The target is a DUF2288 family protein from Gammaproteobacteria, possibly a single domain of it. The site spans helices, loops and parts of strands, mixing hydrophobic patches with charged side chains.

Target sequence: MTDDLSQLIAEEKAKILAQTALIDWPALEKFYAQGKIILVDQSVNLVDVAYHLTLNNDDVIEQLISAELLTREFNPQAKRWHETQQQVWCVVIKPWVLVQATKD

The binder is an antibody Fv, numbered sequentially along each chain.

Starting design: VH: QVQLVESGGGLVKPGGSLRLSCVSSGFTFRWYFMSWVRQAPGGGLEWVANILDAEGGTYYVDSVKGRFTSSRDNTKNSLFLQLNSLRAEDTGIYYCTRSFNGLRNWGQGTLVTVSS VL: DVVLTQSPLSLPVILGQPASISCRSSQSLLDSDGNNYLNWFQQRPGQSPRRLIYKASNRDSGVPERFSGSGSGTDFTLEISRVEAEDVGIYYCMQDMEYPYTFGQGTKVEIK

Structure prediction before any mutation:
Amino acid sequence: MTDDLSQLIAEEKAKILAQTALIDWPALEKFYAQGKIILVDQSVNLVDVAYHLTLNNDDVIEQLISAELLTREFNPQAKRWHETQQQVWCVVIKPWVLVQATKD
Amino acid sequence: QVQLVESGGGLVKPGGSLRLSCVSSGFTFRWYFMSWVRQAPGGGLEWVANILDAEGGTYYVDSVKGRFTSSRDNTKNSLFLQLNSLRAEDTGIYYCTRSFNGLRNWGQGTLVTVSS
Amino acid sequence: DVVLTQSPLSLPVILGQPASISCRSSQSLLDSDGNNYLNWFQQRPGQSPRRLIYKASNRDSGVPERFSGSGSGTDFTLEISRVEAEDVGIYYCMQDMEYPYTFGQGTKVEIK
């Protein structure tokens, strides 16, 4: 029973990982202007955040929001990313676009 | 607990206007897309609008474009639908919904009746 | 627009017996992300709709285990393994693959 659930979780996370890519920030700027981008803090796993969104996990998502580990307005960082032509990690969980800074 | 409470429905003549409100609680309102769905007499459900954020995209079903305008006030956890140039076919129960992988949470609805 | 066709439109059921509702889509609801964007809702008499199933097969929190969804692409099924009296109402499928979001016509479930 739990083995089947664990396999389903791993399969769903693998689908999300396969859709995760490095994208040049300028290519995403129109989505930021549209309010579709969620910035995921580097301290949390991007694929795990995306997975919890697909689950409707209210408790986990609300905890991440209140801890400011998910943000929607990050103008200073977006400006730096524009200036440096930064690549970012990106995955789409409709209708949102999740992004995360690369580690230095 | 997620709660959505609609108000502002009523009886109005064709060509008239109404403003519907939806007050919410139990979630961080500004983070979620919100929708309006209406239910005609006889039971049919029709999606009316999605409201992504206060400044971002709003999407409407074609039959209401140019007549209905949805907005939100994130400081008051409130969603609004302005209904203008109302027609008899707009009669129905109007629900606000919170999107979380689709139309997850629904209010109780508010009745709009358009009749001469 | 995506057209969803439910069958049957009226479904008399016997308490304790299984029941099944079909929803057929005019277009595939399977996205490149591997998900099917098909939802099921229940509306009991006098109440607002309640979501039962999202992404074809995922039961929403608090939905009894007797409800299950299946299918992929264009053909989807909602099953009730053992009908209870509280299951009376109208059941709707809905797609959120693309705008405008669209609903099936509804299936009225009655105890007989």
């Amino acid at each position: 029973m739990t083995d089947d659930l664990s396999q389903l979780i791993a399969e769903e996370k693998a689908k999300i990982l396969a859709q995760t890519a490095l994208i040049d920030w300028p290519a995403l700027e129109k989505f930021y202007a549209q309010g579709k981008i969620i910035l995921v803090d580097q301290s949390v796993n991007l694929v795990d955040v995306a997975y919890h969104l697909t689950l409707n996990n209210d408790d986990v998502i609300e905890q991440l929001i209140s801890a400011e580990l998910l943000t929607r307005e990050f103008n200073p960082q977006a400006k730096r990313w524009h200036e440096t032509q930064q690549q970012v990690w990106c995955v789409v969980i409709k209708p949102w676009v999740l992004v995360q800074a690369t580690k230095d | 607990q997620v709660q959505l409470v609609e108000s502002g429905g009523g009886l109005v003549k064709p060509g008239g206007s109404l403003r519907l409100s939806c007050v919410s609680s139990g979630f961080t309102f500004r983070w979620y897309f919100m929708s309006w769905v209406r239910q005609a007499p006889g039971g049919g459900l029709e999606w009316v609008a999605n409201i992504l954020d206060a400044e971002g995209g709003t999407y409407y079903v074609d039959s209401v474009k140019g007549r209905f305008t949805s907005s939100r006030d994130n400081t008051k956890n409130s969603l609004f639908l302005q209904l203008n140039s109302l027609r008899a076919e707009d009669t129905g129960i109007y629900y606000c919904t919170r999107s979380f992988n689709g139309l997850r949470n629904w209010g109780q609805g508010t009745l709009v009746t358009v009749s001469s | 627009d995506v057209v969803l066709t439910q069958s049957p439109l009226s479904l008399p059921v016997i308490l304790g017996q299984p029941a099944s509702i079909s929803c057929r889509s005019s277009q595939s609801l399977l996205d490149s992300d591997g998900n099917n964007y098909l939802n099921w809702f229940q509306q009991r008499p006098g109440q607002s709709p309640r979501r039962l199933i999202y992404k074809a097969s995922n039961r929403d929190s608090g939905v009894p285990e007797r409800f299950s969804g299946s299918g992929s692409g264009t053909d989807f099924t909602l099953e009730i393994s053992r009908v209870e009296a509280e299951d009376v109402g109208i059941y709707y499928c809905m797609q959120d693959m693309e705008y405008p979001y669209t609903f099936g016509q509804g299936t009225k479930v009655e105890i007989k």

All structures and binding changes here are computed predictions, with none observed in an experiment. Each variant is built on the current lead and compared with it.

## Variant 1: heavy-chain 27 and 32

The heavy-chain F27A+Y32R variant's predicted affinity for the target decreases. In CDR-H1 of the starting design, Y32 hydrogen-bonds to target E62, which F27 only grazes. Arginine might seem a natural partner for glutamate, but the variant yields no reliable pose, and either lost ring could be responsible. The starting design remains the current lead.

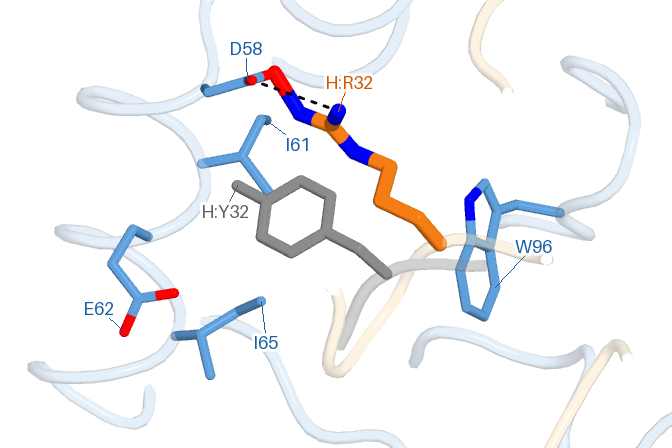
Heavy-chain Y32R near target E62 and I65, with the old side chain gray, the new one orange and target residues blue. These views use one predicted model apiece and draw its polar contacts as dashes; only those that persist from model to model count as bonds in the text.

## Variant 2: heavy-chain 33 and 101

Heavy-chain F33I+N101S leaves the binder's predicted affinity about the same. Isoleucine packs against target P95 and W96, as phenylalanine does. In CDR-H3, the shorter serine gives up N101's hydrogen bonds to target N56 and the L53 backbone, suggesting that these are dispensable or compensated here. Neither mutation is kept.

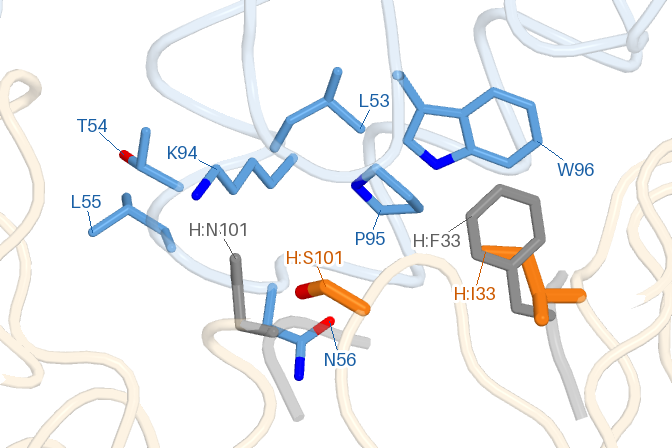
Heavy-chain F33I+N101S with target L53, N56, P95 and W96.

## Variant 3: heavy-chain 100 and light-chain 55

The predicted effect of heavy-chain F100Y + light-chain K55R on binding is neutral. In CDR-H3, tyrosine preserves packing against target L53, N56, N57 and D58, adding a hydrogen bond to the N57 backbone but losing I61. Light-chain residue 55, in CDR-L2, only skims the target either way. The current lead stands.

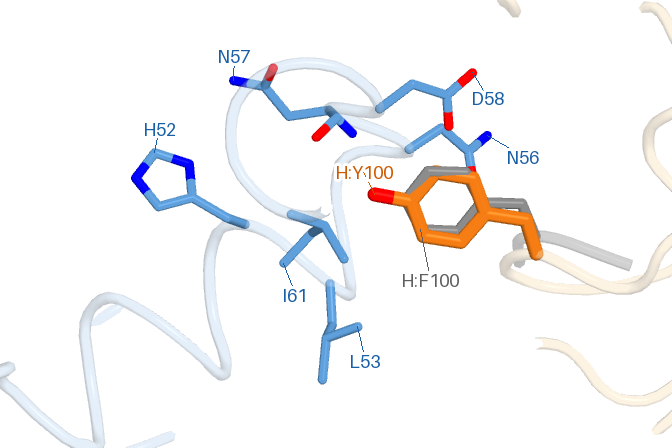
Heavy-chain F100Y among target L53, N56, N57, D58 and I61.

## Variant 4: heavy-chain 52 and 57

With heavy-chain L52N+G57A, the modelled interaction is reinforced. Both positions lie in CDR-H2. Leucine's packing against target K36 gives way to faint asparagine contacts with Q34 and R72, while alanine makes no lasting contact. Light-chain Y54 gains packing on target L55, but it also does so in the two neutral variants, so the contacts leave the gain unexplained. This variant becomes the current lead.

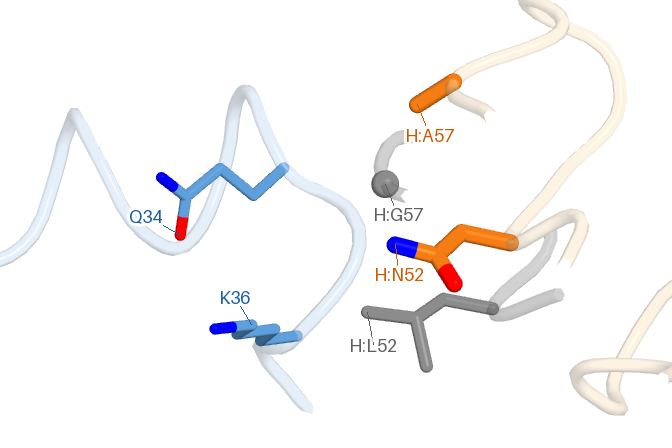
Heavy-chain L52N+G57A beside target Q34 and K36.

## Variant 5: heavy-chain 28 and 31

For heavy-chain T28G+W31D, the prediction is a large loss of affinity. In the current lead, T28 hydrogen-bonds to target E62 and packs on I65, while W31 lies against I38, I65, L70, R72 and W96. No dependable pose emerges after mutation. Placing a small, charged aspartate on this largely hydrophobic patch is probably costly, though losing threonine may also contribute. The pair is dropped.

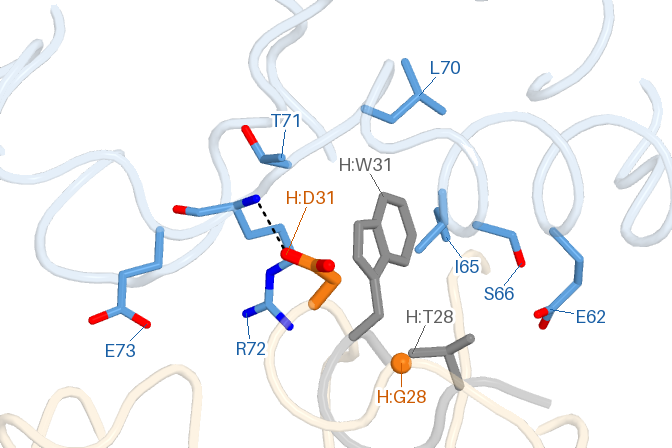
Heavy-chain T28G+W31D near target E62, I65, L70 and R72.

## Variant 6: heavy-chain 32

The heavy-chain Y32M variant's computed affinity falls. Tyrosine hydrogen-bonds to target E62 and packs on I65, whereas methionine, lacking both ring and hydroxyl, merely brushes them. Neighbouring contacts also rearrange, with heavy-chain W31 losing target W96. This single mutation suggests that flexible hydrophobic bulk cannot replace tyrosine here, and Y32 stays.

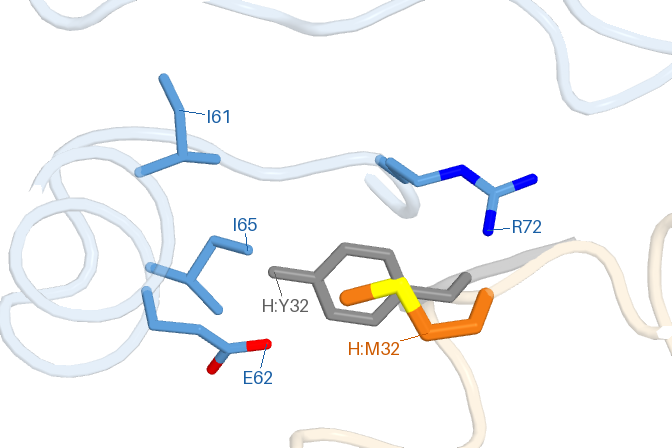
Heavy-chain Y32M with target I61, E62, I65 and R72.

## Variant 7: light-chain 33

Light-chain D33Y makes the binder engage the target less well in the prediction. This CDR-L1 aspartate makes only glancing contact with target Q19 and K94, yet the tyrosine variant has no reliable pose. A negative charge near K94 may help, or the ring may be too bulky, but the contacts cannot decide. D33 is retained.

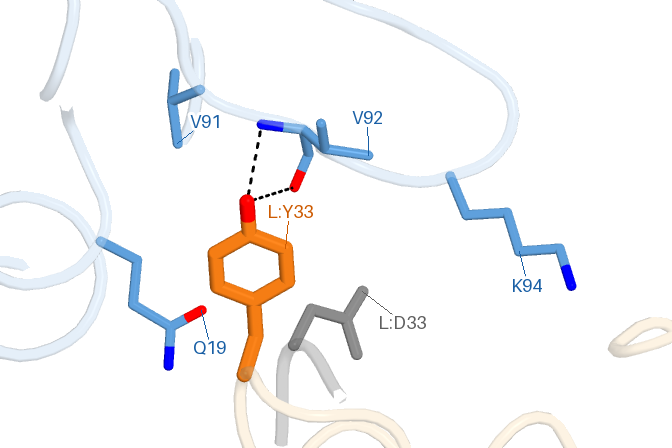
Light-chain D33Y near target Q19 and K94.

## Variant 8: heavy-chain 31 and 104

The predicted effect of heavy-chain W31L+R104T on binding is strongly negative. The pair removes the large ring from the patch around target I38 and I65, along with the CDR-H3 arginine that forms a salt bridge with D58 and hydrogen-bonds to the N56 backbone. No trustworthy pose results. Leucine may cover too little of the patch, but the two mutations cannot be separated. The current lead is unchanged.

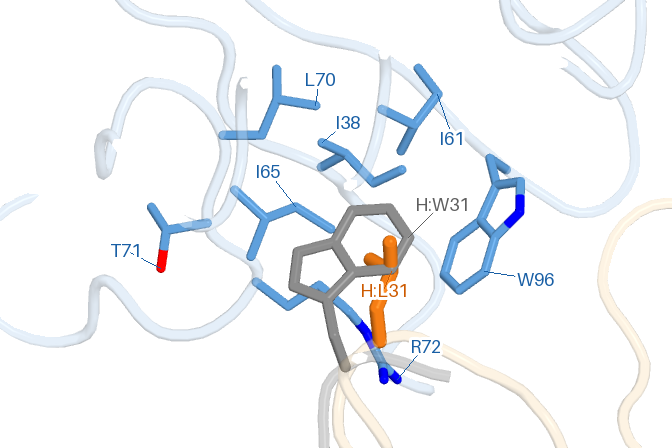
Heavy-chain W31L facing target I38, I65, L70, R72 and W96.

## Variant 9: heavy-chain 28 and 52

With heavy-chain T28V+N52L, the predicted interaction is undermined. Valine resembles threonine in shape but has no hydroxyl to offer target E62, and N52L reverses half of the earlier CDR-H2 change. Either could matter, and the pose is too uncertain to show new contacts. Both are discarded.

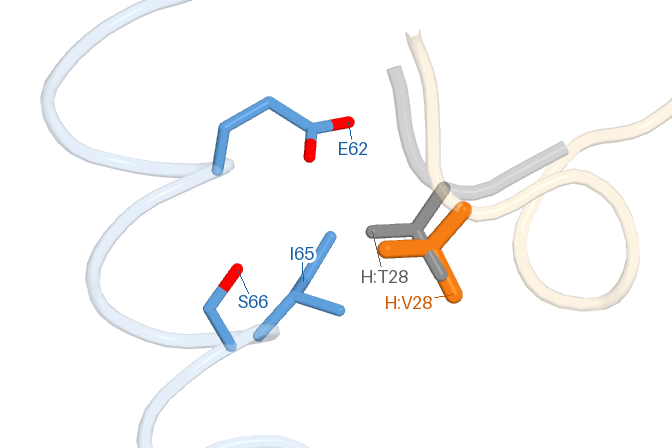
Heavy-chain T28V beside target E62, I65 and S66.

## Variant 10: heavy-chain 28 and 52

For heavy-chain T28K+N52T, the expected outcome is a loss of affinity. Lysine keeps the packing on target I65 and reaches E68 for a salt bridge, but forfeits the hydrogen bond to E62. T52 makes no stable contact, and heavy-chain W31, Y32 and F33 each lose some packing. The new charge pairing apparently fails to repay these losses, so the current lead stays.

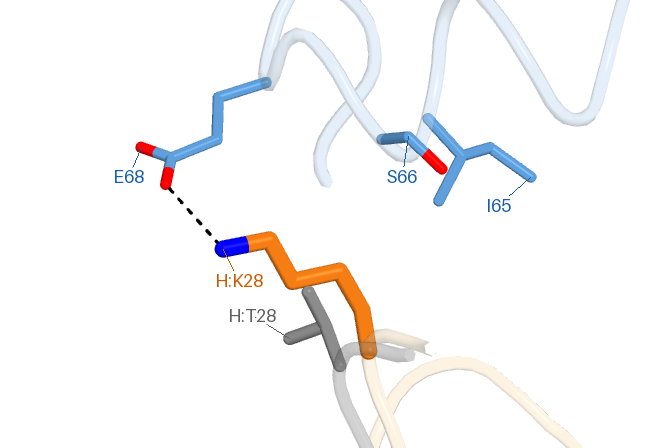
Heavy-chain T28K with target I65, S66 and E68, the old binder laid onto the new pose.

## Variant 11: light-chain 32

The light-chain S32H variant's predicted affinity is maintained. Serine in CDR-L1 hardly reaches target Q19, and histidine finds no steady partner. The position seems peripheral enough to tolerate a larger side chain. The mutation is not carried forward.

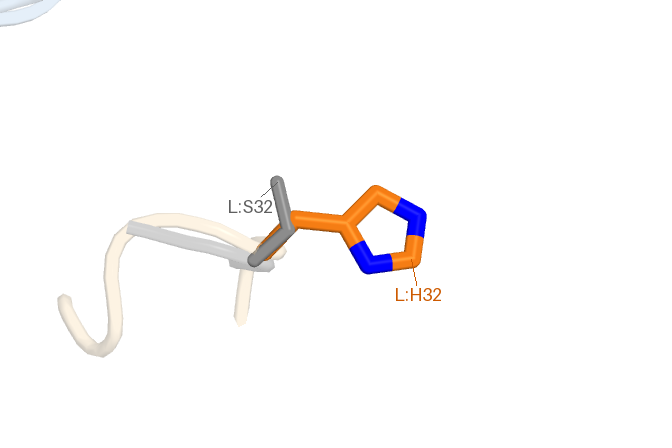
Light-chain S32H, with no target residue close enough to be drawn.

## Variant 12: heavy-chain 33

Heavy-chain F33N makes the binder hold the target better in the prediction. Phenylalanine's packing against target G35, K36, R72 and W96 is exchanged for a hydrogen bond to R72. The pose also shifts: heavy-chain N101 gains a hydrogen bond to target N56 while losing one to the L53 backbone, and light-chain D33 packs on K94. The benefit may therefore come from the overall repositioning. This variant becomes the current lead.

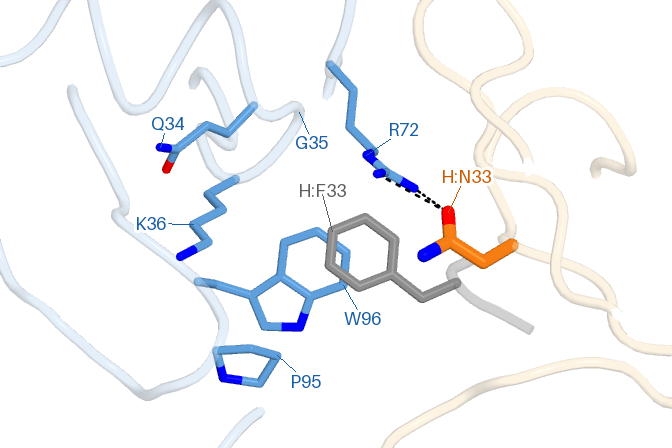
Heavy-chain F33N among target G35, K36, R72 and W96.

## Variant 13: heavy-chain 31 and 104

The computed effect of heavy-chain W31F+R104G on binding is positive. Phenylalanine loses tryptophan's hydrogen bond to the target L70 backbone and its contact with W96, but keeps I38, I65 and R72 and adds packing on L70 and T71. Glycine abandons the salt bridge with D58, while heavy-chain N52 and N101 gain hydrogen bonds to the Q34 and L53 backbones.

Neither mutation can be credited alone. Still, R104 is dispensable here, which hints that the lost aromatic ring is the larger problem in W31L+R104T. Both mutations enter the current lead.

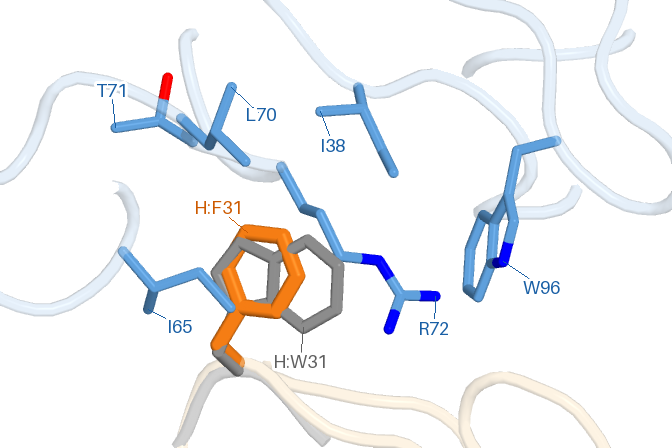
Heavy-chain W31F against target I38, I65, L70, T71 and R72.

## Variant 14: heavy-chain 33

With heavy-chain N33F, the modelled interaction is strengthened. The restored ring trades the hydrogen bond to target R72 for packing on K36, R72, P95 and W96. Heavy-chain F31 also reaches W96, and N52 gains contacts with G35 and R72, although F100 loses some packing.

Opposite mutations at position 33 have thus each helped, in different backgrounds. One plausible reading is that phenylalanine fits better once W31F+R104G has reshaped the interface. This variant becomes the current lead.

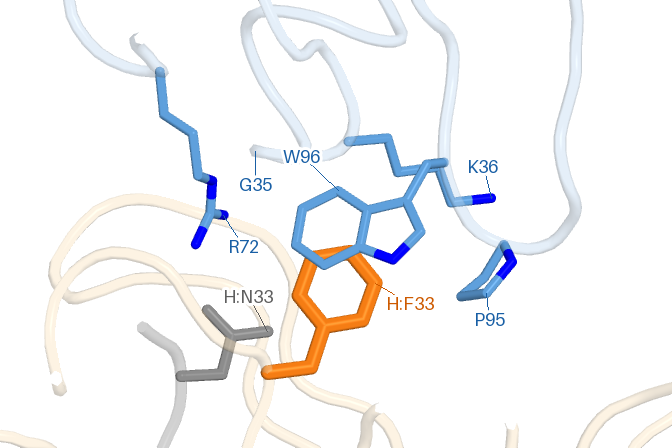
Heavy-chain N33F with target K36, R72, P95 and W96.

## Variant 15: heavy-chain 27

For heavy-chain F27M, the prediction is a loss of affinity. Both side chains only graze target E62, but heavy-chain F31 loses its packing on W96 and Y32 loses I65. F27 may support the shape of CDR-H1, which would also fit the F27A+Y32R result. The mutation is not kept.

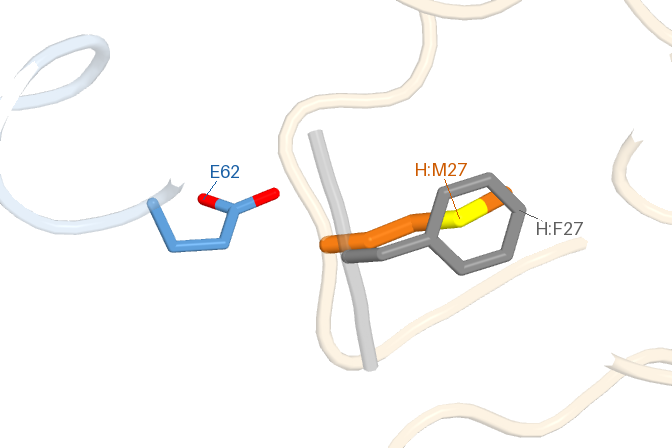
Heavy-chain F27M near target E62.

## What the predictions favor

The best design is variant 14, which differs from the start by heavy-chain W31F+L52N+G57A+R104G. Its predicted binding is far better, and its interface is modelled with confidence.

Final design: VH: QVQLVESGGGLVKPGGSLRLSCVSSGFTFRFYFMSWVRQAPGGGLEWVANINDAEGATYYVDSVKGRFTSSRDNTKNSLFLQLNSLRAEDTGIYYCTRSFNGLGNWGQGTLVTVSS VL: DVVLTQSPLSLPVILGQPASISCRSSQSLLDSDGNNYLNWFQQRPGQSPRRLIYKASNRDSGVPERFSGSGSGTDFTLEISRVEAEDVGIYYCMQDMEYPYTFGQGTKVEIK

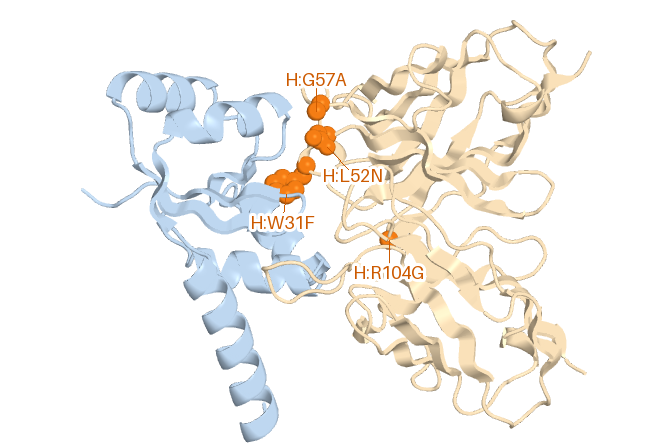
The final complex, with the target pale blue, the binder pale orange and side chains that differ from the start as orange spheres.

The predictions favor an aromatic CDR-H1. Heavy-chain F31 covers the patch around target I38, I65, L70 and W96, and F33 packs on K36, R72, P95 and W96, although the preference at 33 depends on its surroundings. The hydroxyl-bearing T28 and Y32 hydrogen-bond to target E62, with F27 apparently supporting the loop. In CDR-H2, the favored pairing is a small polar N52 with A57, both contacting target Q34.

In CDR-H3, heavy-chain F100 and N101 meet target L53 and N56, with some tolerance for tyrosine and serine respectively. R98 pairs with target D58, and position 104 needs no charge in this background. Light-chain D31 forms a salt bridge with target K94, and Y54 contacts L55 and N56, though neither these nor R98 is tested by mutation.

The predictions argue against replacing heavy-chain F27 or Y32, or putting tyrosine at light-chain 33. On the less direct evidence of paired mutations, they also disfavor giving up threonine at heavy-chain 28 or the aromatic ring at heavy-chain 31.